Engineer: The target is a sigma-70 family RNA polymerase sigma factor from Sphingobacteriaceae.

Target sequence: MADNFINHHVNDWVAGDERAFKKVFDYYLPKLTAASFRSIKKREESEELALNVLLNIWQYKFHIHTINDFEDYLYGILRNQISRYNRKKLLLTDELDSVPLSNLGTVDHPELSIHELQLRYEIALSKLPTKQREVFLLSREQGMSQKQIAQQKNISVNTVNNQITASLKFLRKEFQDYPEALPVILLIGTTAAYQLIHH

Starting binder sequence: MSEEERKERERERLRRRIAELSNQLVDVMIELEHLEPGSPEARERNRELIRLAAQAEDALNELVDVVLPPERRGKRKRFLRVVFSPVR

Structure prediction before any mutation:
Amino acid sequence: MADNFINHHVNDWVAGDERAFKKVFDYYLPKLTAASFRSIKKREESEELALNVLLNIWQYKFHIHTINDFEDYLYGILRNQISRYNRKKLLLTDELDSVPLSNLGTVDHPELSIHELQLRYEIALSKLPTKQREVFLLSREQGMSQKQIAQQKNISVNTVNNQITASLKFLRKEFQDYPEALPVILLIGTTAAYQLIHH
Amino acid sequence: MSEEERKERERERLRRRIAELSNQLVDVMIELEHLEPGSPEARERNRELIRLAAQAEDALNELVDVVLPPERRGKRKRFLRVVFSPVR
Repeated sequence: MADNFINHHVNDWVAGDERAFKKVFDYYLPKLTAASFRSIKKREESEELALNVLLNIWQYKFHIHTINDFEDYLYGILRNQISRYNRKKLLLTDELDSVPLSNLGTVDHPELSIHELQLRYEIALSKLPTKQREVFLLSREQGMSQKQIAQQKNISVNTVNNQITASLKFLRKEFQDYPEALPVILLIGTTAAYQLIHH
Repeated sequence: MSEEERKERERERLRRRIAELSNQLVDVMIELEHLEPGSPEARERNRELIRLAAQAEDALNELVDVVLPPERRGKRKRFLRVVFSPVR
């Protein structure tokens, strides 16, 4: 019942009625905030993540018309925002934010930290061809399906699959000297991480 | 064997185990990219991915325990659980 009301405003917004977005915003902000709070338990941060989700869809309005289920898309973005928040939280934990990655296993980097891992991941991503990197980030950081990515990039699903496969193989090779970091990088945004948390 | 040598052996053992699990994770993730979502084959590969991820989490937590002072062990959240808190 409420679905038809809010979907009407989403359609109006996508069709060019910018004032319809306020109704979409007012409807979803408390819902996204509550969903975020169940995970991170901090009120101000939960509202900030919910706001970031709504700003993300505002910025990318023009591909919303390709989305079969707007609500699923919206909560997919929220899940990715929570994953990014939890990566920052890992850097702030007392036990882990001062533990160099060299202590975890590599002899070549005695002072490596979680911040250094994030920098090395960003450097590794910058080595990917631009289009391949964009596909990989849409999959891993934005939680988009292969179909959604194919539609947005105007390429085949098979091309999406091959670009993600090539990116995974590249990351495996790039991080072969840092085996303790690789599971974290590979599991960002995957179903396996979700299942571990809930089971 | 000294205590430092024993800790170094255990650290290296865990590093090798994590490397093996990481290679298996990549292989399963690549297989999943070429399977139909929701198919029986994809569901089986997802179950394997979950099993491998749990083993990698356990190995990472063991590695952290080897390098942390004893008084700090047991007070931290598990490494992967903190990183991958999902939306509800």

Analyst: Every structure and outcome here is a model's prediction, not an experimental result.

Engineer: The first mutant of the binder combines L32->E, L63->E and R88->E. L32 and L63 graze target Q146 and E180 respectively, while terminal R88 contacts target R38 and H198. How would this change engagement with the target?

Analyst: It greatly weakens predicted engagement, leaving no reliable pose. The added negative charge may be unfavorable, especially near target E180.

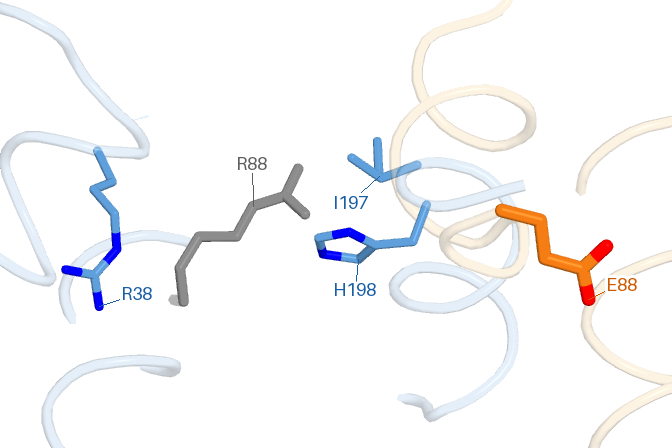
R88->E is overlaid on the parent pose near target R38, I197 and H198, with the old side chain gray, the new orange and target residues blue. These views use one predicted model apiece and draw its polar contacts as dashes; the text follows the consensus of the predictions, so the two can differ.

Engineer: D27 in helix 1 forms a salt bridge with target R172, I50 in helix 2 meets target A192 and Q195, and R81 has no stable partner. Do D27->A, I50->R and R81->M reduce affinity?

Analyst: Yes, predicted affinity drops sharply, and the binder's placement is uncertain. Losing the salt bridge is a plausible cause.

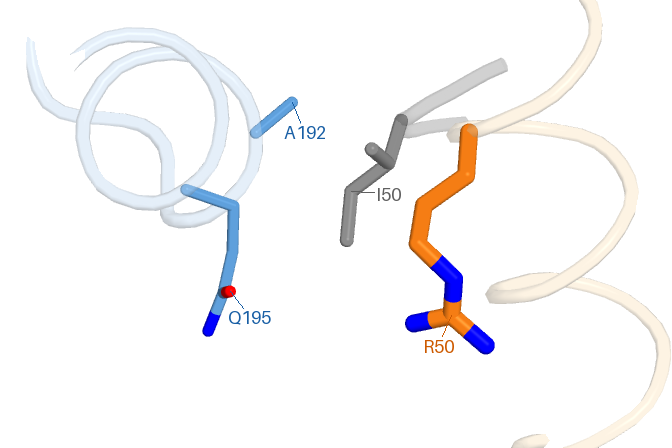
I50->R is overlaid on the parent pose beside target A192 and Q195.

Engineer: V26 nestles among target L168, R172 and L186, while R76 in helix 3 makes no lasting contact. Would V26->M with R76->H make binding worse or better?

Analyst: Much worse, by prediction, with no dependable pose. Methionine may be too long for valine's niche.

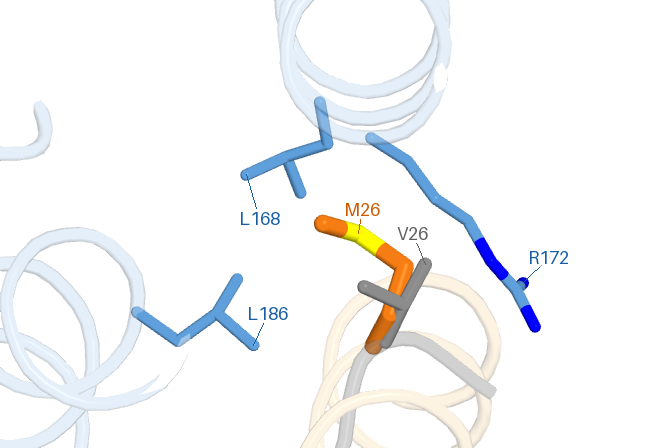
V26->M is shown with target L168, R172 and L186.

Engineer: I18 rests against target P179 and P183. E33 hydrogen-bonds to target Q146 and N161 and touches I164, and binder L63 grazes target E180. With I18->P, E33->D and L63->V, would you call the binder stronger or weaker?

Analyst: Far weaker in the model, which cannot place it reliably. Proline probably disrupts helix 1, and the shorter aspartate may lack glutamate's reach.

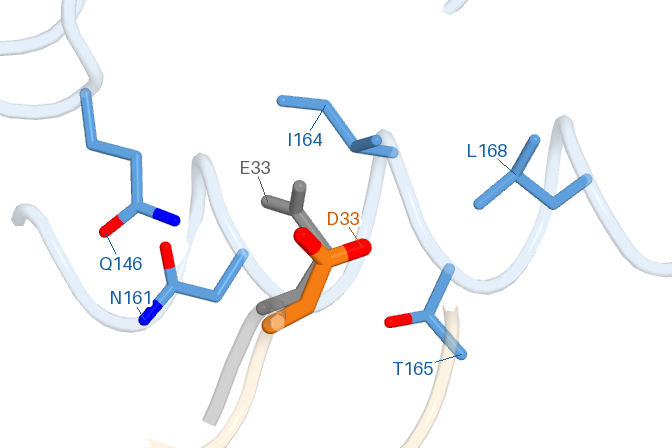
E33->D is overlaid on the parent pose near target Q146, N161 and I164.

Engineer: N23 brushes target R172, L80 brushes target V184, and R81 lacks a partner. How would N23->Y, L80->V and R81->Y change engagement?

Analyst: Modelled engagement weakens greatly, and no clear pose emerges. A bulky ring at 23 might crowd target R172.

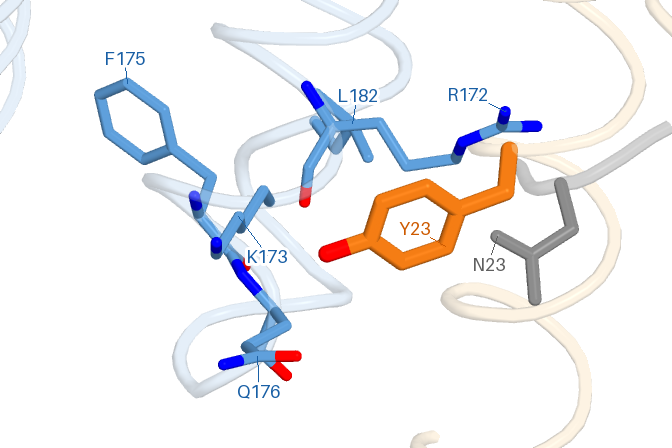
N23->Y is overlaid on the parent pose near target R172, Q176 and L182.

Engineer: A53 sits against target L187, while L63 and S85 skim target E180 and S39 respectively. Do A53->V, L63->I and S85->V reduce affinity?

Analyst: Yes, computed affinity decreases. The binder shifts: V53 keeps target L187, I63 meets target L104, and V85 has no stable contact. Binder I18 and L25 both lose target P183, which may explain the decline.

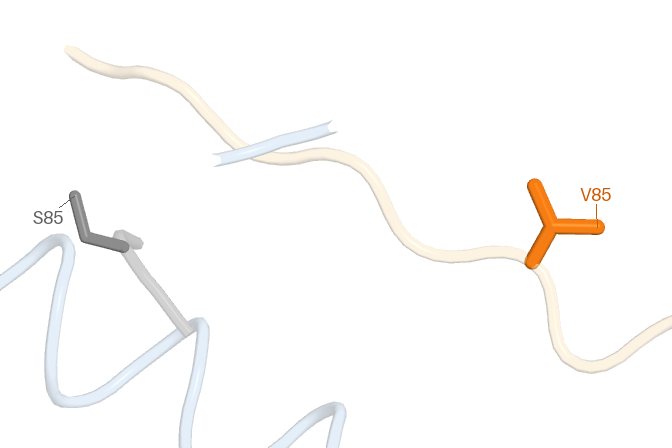
S85->V is shown with the parent overlaid on the new pose and no target residue close enough to draw.

Engineer: H34, at the end of helix 1, touches target N161, and L80 brushes target V184. Would H34->W with L80->A make binding worse or better?

Analyst: Better, by prediction, so this becomes the parent sequence. In a shifted pose, W34 lies against target N161 and N162 and hydrogen-bonds to T165, while binder A80 meets target L90. Tryptophan's broad ring and hydrogen-bond donor probably suit that polar patch, though neither substitution is tested alone.

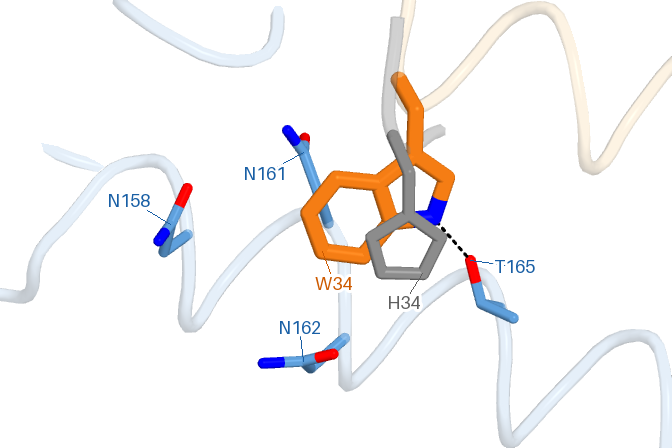
H34->W is shown with target N158, N161, N162 and T165.

Engineer: E33's backbone hydrogen-bonds to target Q146 and N161, loop residue E36 has no partner, and L63 now touches target L104. Would E33->P, E36->D and L63->I give a stronger or weaker binder?

Analyst: A much weaker one, the model predicts. P33 keeps those backbone bonds in a shifted pose, D36 stays unengaged, and I63 grazes target E111. The contacts hardly explain so large a drop, but proline may strain the helix.

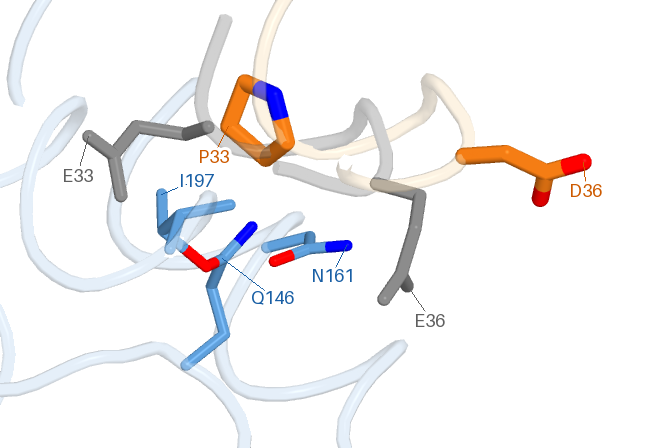
E33->P and E36->D appear near target Q146, N161 and I197, with the parent overlaid on the new pose.

Engineer: In helix 2, L60 covers target P183 and V184, and L63 meets target L104. V83 in helix 3 skims target S39. How would L60->A, L63->I and V83->I change engagement?

Analyst: They weaken predicted engagement. The pose moves, and none of the new side chains holds a contact. Alanine is probably too short to cover leucine's hydrophobic patch.

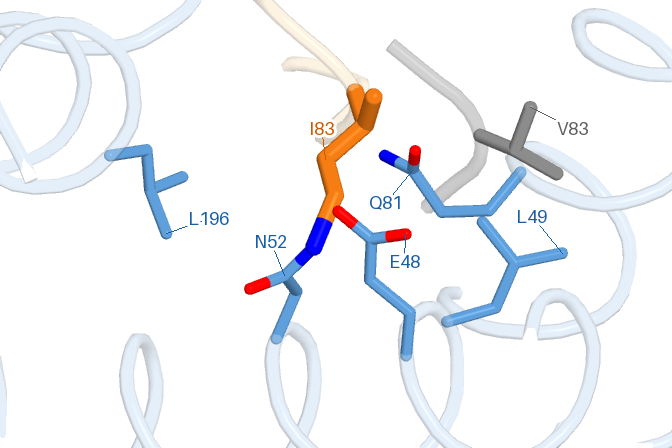
V83->I appears near target E48, L49 and N52, with the parent overlaid on the new pose.

Engineer: N23 brushes target R172, I50 now lacks a partner, and R76 lies against target E95. Do N23->S, I50->R and R76->M reduce affinity?

Analyst: No, predicted affinity increases, and all three join the parent sequence. The binder shifts, with M76 settling among target L112, S113, I114 and L117. S23 still only brushes target R172, and R50 is unengaged, so methionine's fit to that largely hydrophobic patch is the likeliest reason.

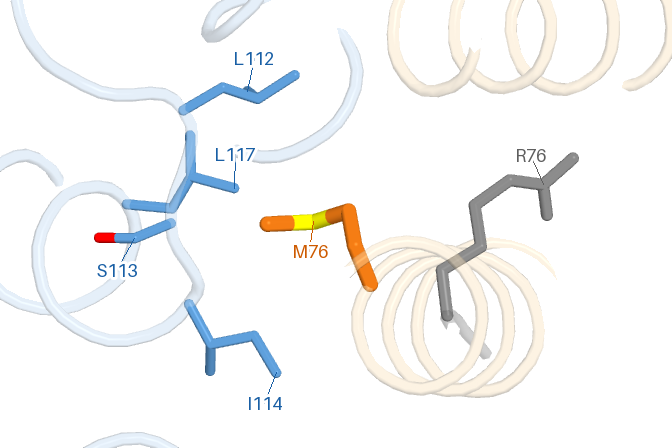
R76->M appears with target L112, S113, I114 and L117, with the parent overlaid on the new pose.

Engineer: Along helix 1, A19 touches target P179, L25 touches target L186, and E33 hydrogen-bonds to target Q146 and N161. Would A19->L, L25->E and E33->K make binding worse or better?

Analyst: Far worse in the model, with no trustworthy pose. Burying a charge at 25, reversing one at 33 or crowding 19 could each contribute.

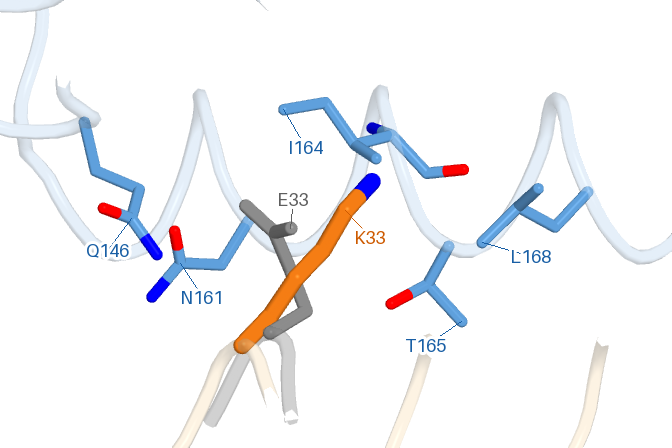
E33->K is overlaid on the parent pose near target Q146, N161 and I164.

Engineer: S22 rests on target L182, and V26 on target L168, R172 and L186. With S22->E and V26->I, is the binder stronger or weaker?

Analyst: Much weaker, by prediction, and its placement is unclear. Both substitutions add bulk where space seems tight, and glutamate brings charge to a nonpolar surface.

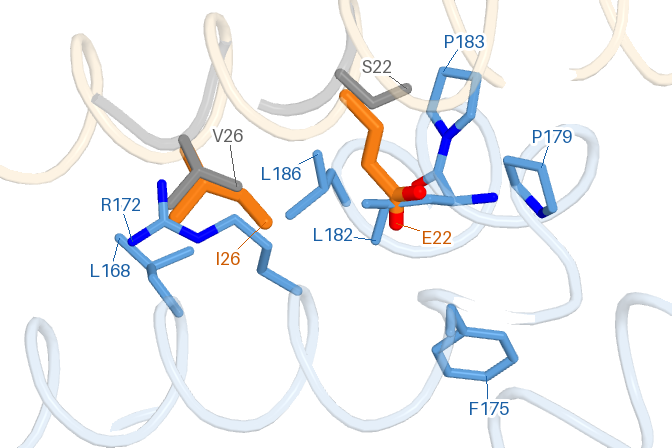
S22->E and V26->I are overlaid on the parent pose near target L168, R172, L182 and L186.

Engineer: A19 touches target P179, S22 touches target L182, and A80 now has no partner. How would A19->G, S22->G and A80->L change engagement?

Analyst: They strengthen modelled engagement, giving a new parent sequence. G19 grazes target P179, G22 grazes target L182, P183 and L186, and L80 brushes target V184. Binder S23 gains hydrogen bonds to target R172, and L25 trades target L186 for P183. Glycine usually destabilizes helices, but here it may let helix 1 sit closer.

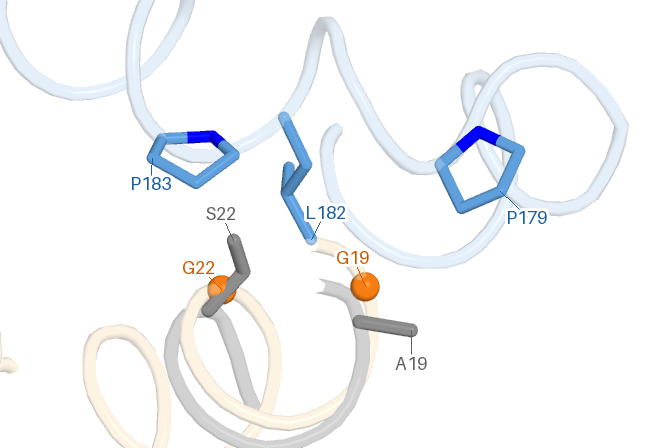
S22->G and A19->G are shown with target P179, L182 and P183.

Engineer: A42 in helix 2 has no partner. In helix 3, R78 skims target L90, and F79 nestles among target L90, I114 and I188. Do A42->T, R78->V and F79->Y reduce affinity?

Analyst: Yes, computed affinity falls steeply. In a shifted pose, T42 is unengaged, V78 grazes target L91, and Y79 only grazes target L90. Binder K75 also loses target T93. Tyrosine's hydroxyl may be ill suited to that hydrophobic pocket.

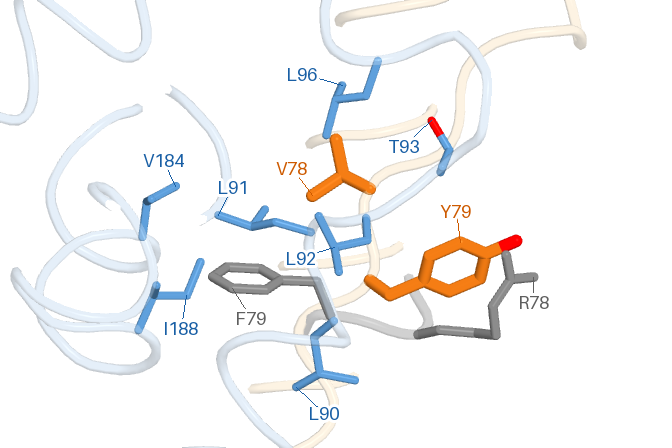
F79->Y and R78->V are shown with target L90, L91, T93 and I188.

Engineer: R15 touches target P179 and forms a salt bridge with E180. Binder G22 skims target L182, P183 and L186, and F79 occupies that same pocket. Would R15->H, G22->A and F79->K make binding worse or better?

Analyst: Worse, the model predicts. H15 hydrogen-bonds to target E180, A22 presses against target L182 and P183, and K79 touches target L91 and I114 while pairing with E95. These contacts apparently fail to offset the losses, including R15's salt bridge and S23's hydrogen bonds to target R172.

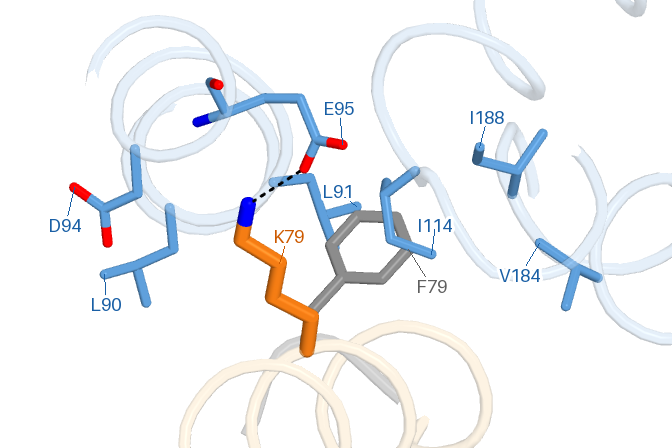
F79->K is shown with target L90, L91, E95 and I114.

Engineer: Which design is best overall?

Analyst: The one carrying A19->G, S22->G, N23->S, H34->W, I50->R and R76->M, with L80 restored. It is predicted to bind far better than the start, with a confidently modelled interface.

Final sequence: MSEEERKERERERLRRRIGELGSQLVDVMIELEWLEPGSPEARERNRELRRLAAQAEDALNELVDVVLPPERRGKMKRFLRVVFSPVR

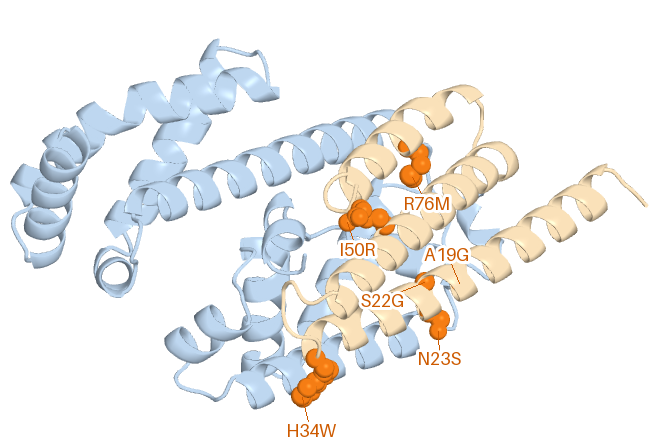
The final complex shows the target in pale blue and the binder in pale orange, with side chains that differ from the start as orange spheres.

Engineer: What does this target want from a binder?

Analyst: The predictions favor a hydrophobic face on helix 1, with L25, V26, M29 and I30 covering the surface around target L168, P183 and L186, and small residues at 19, 22 and 23. Binder R15, D27 and E33 supply charges complementary to target E180, R172 and R140 respectively, while binder W34 offers a ring and a hydrogen bond near target T165. On helix 3, nonpolar M76 and F79 suit the patch around target I114, and K75 pairs with target D97.

The predictions disfavor proline in helix 1, extra bulk at 22, 23 or 26, charge at 25, losing the acids at 27 or 33, and polar groups at 79. Since every mutant combines substitutions, each of these preferences remains an inference.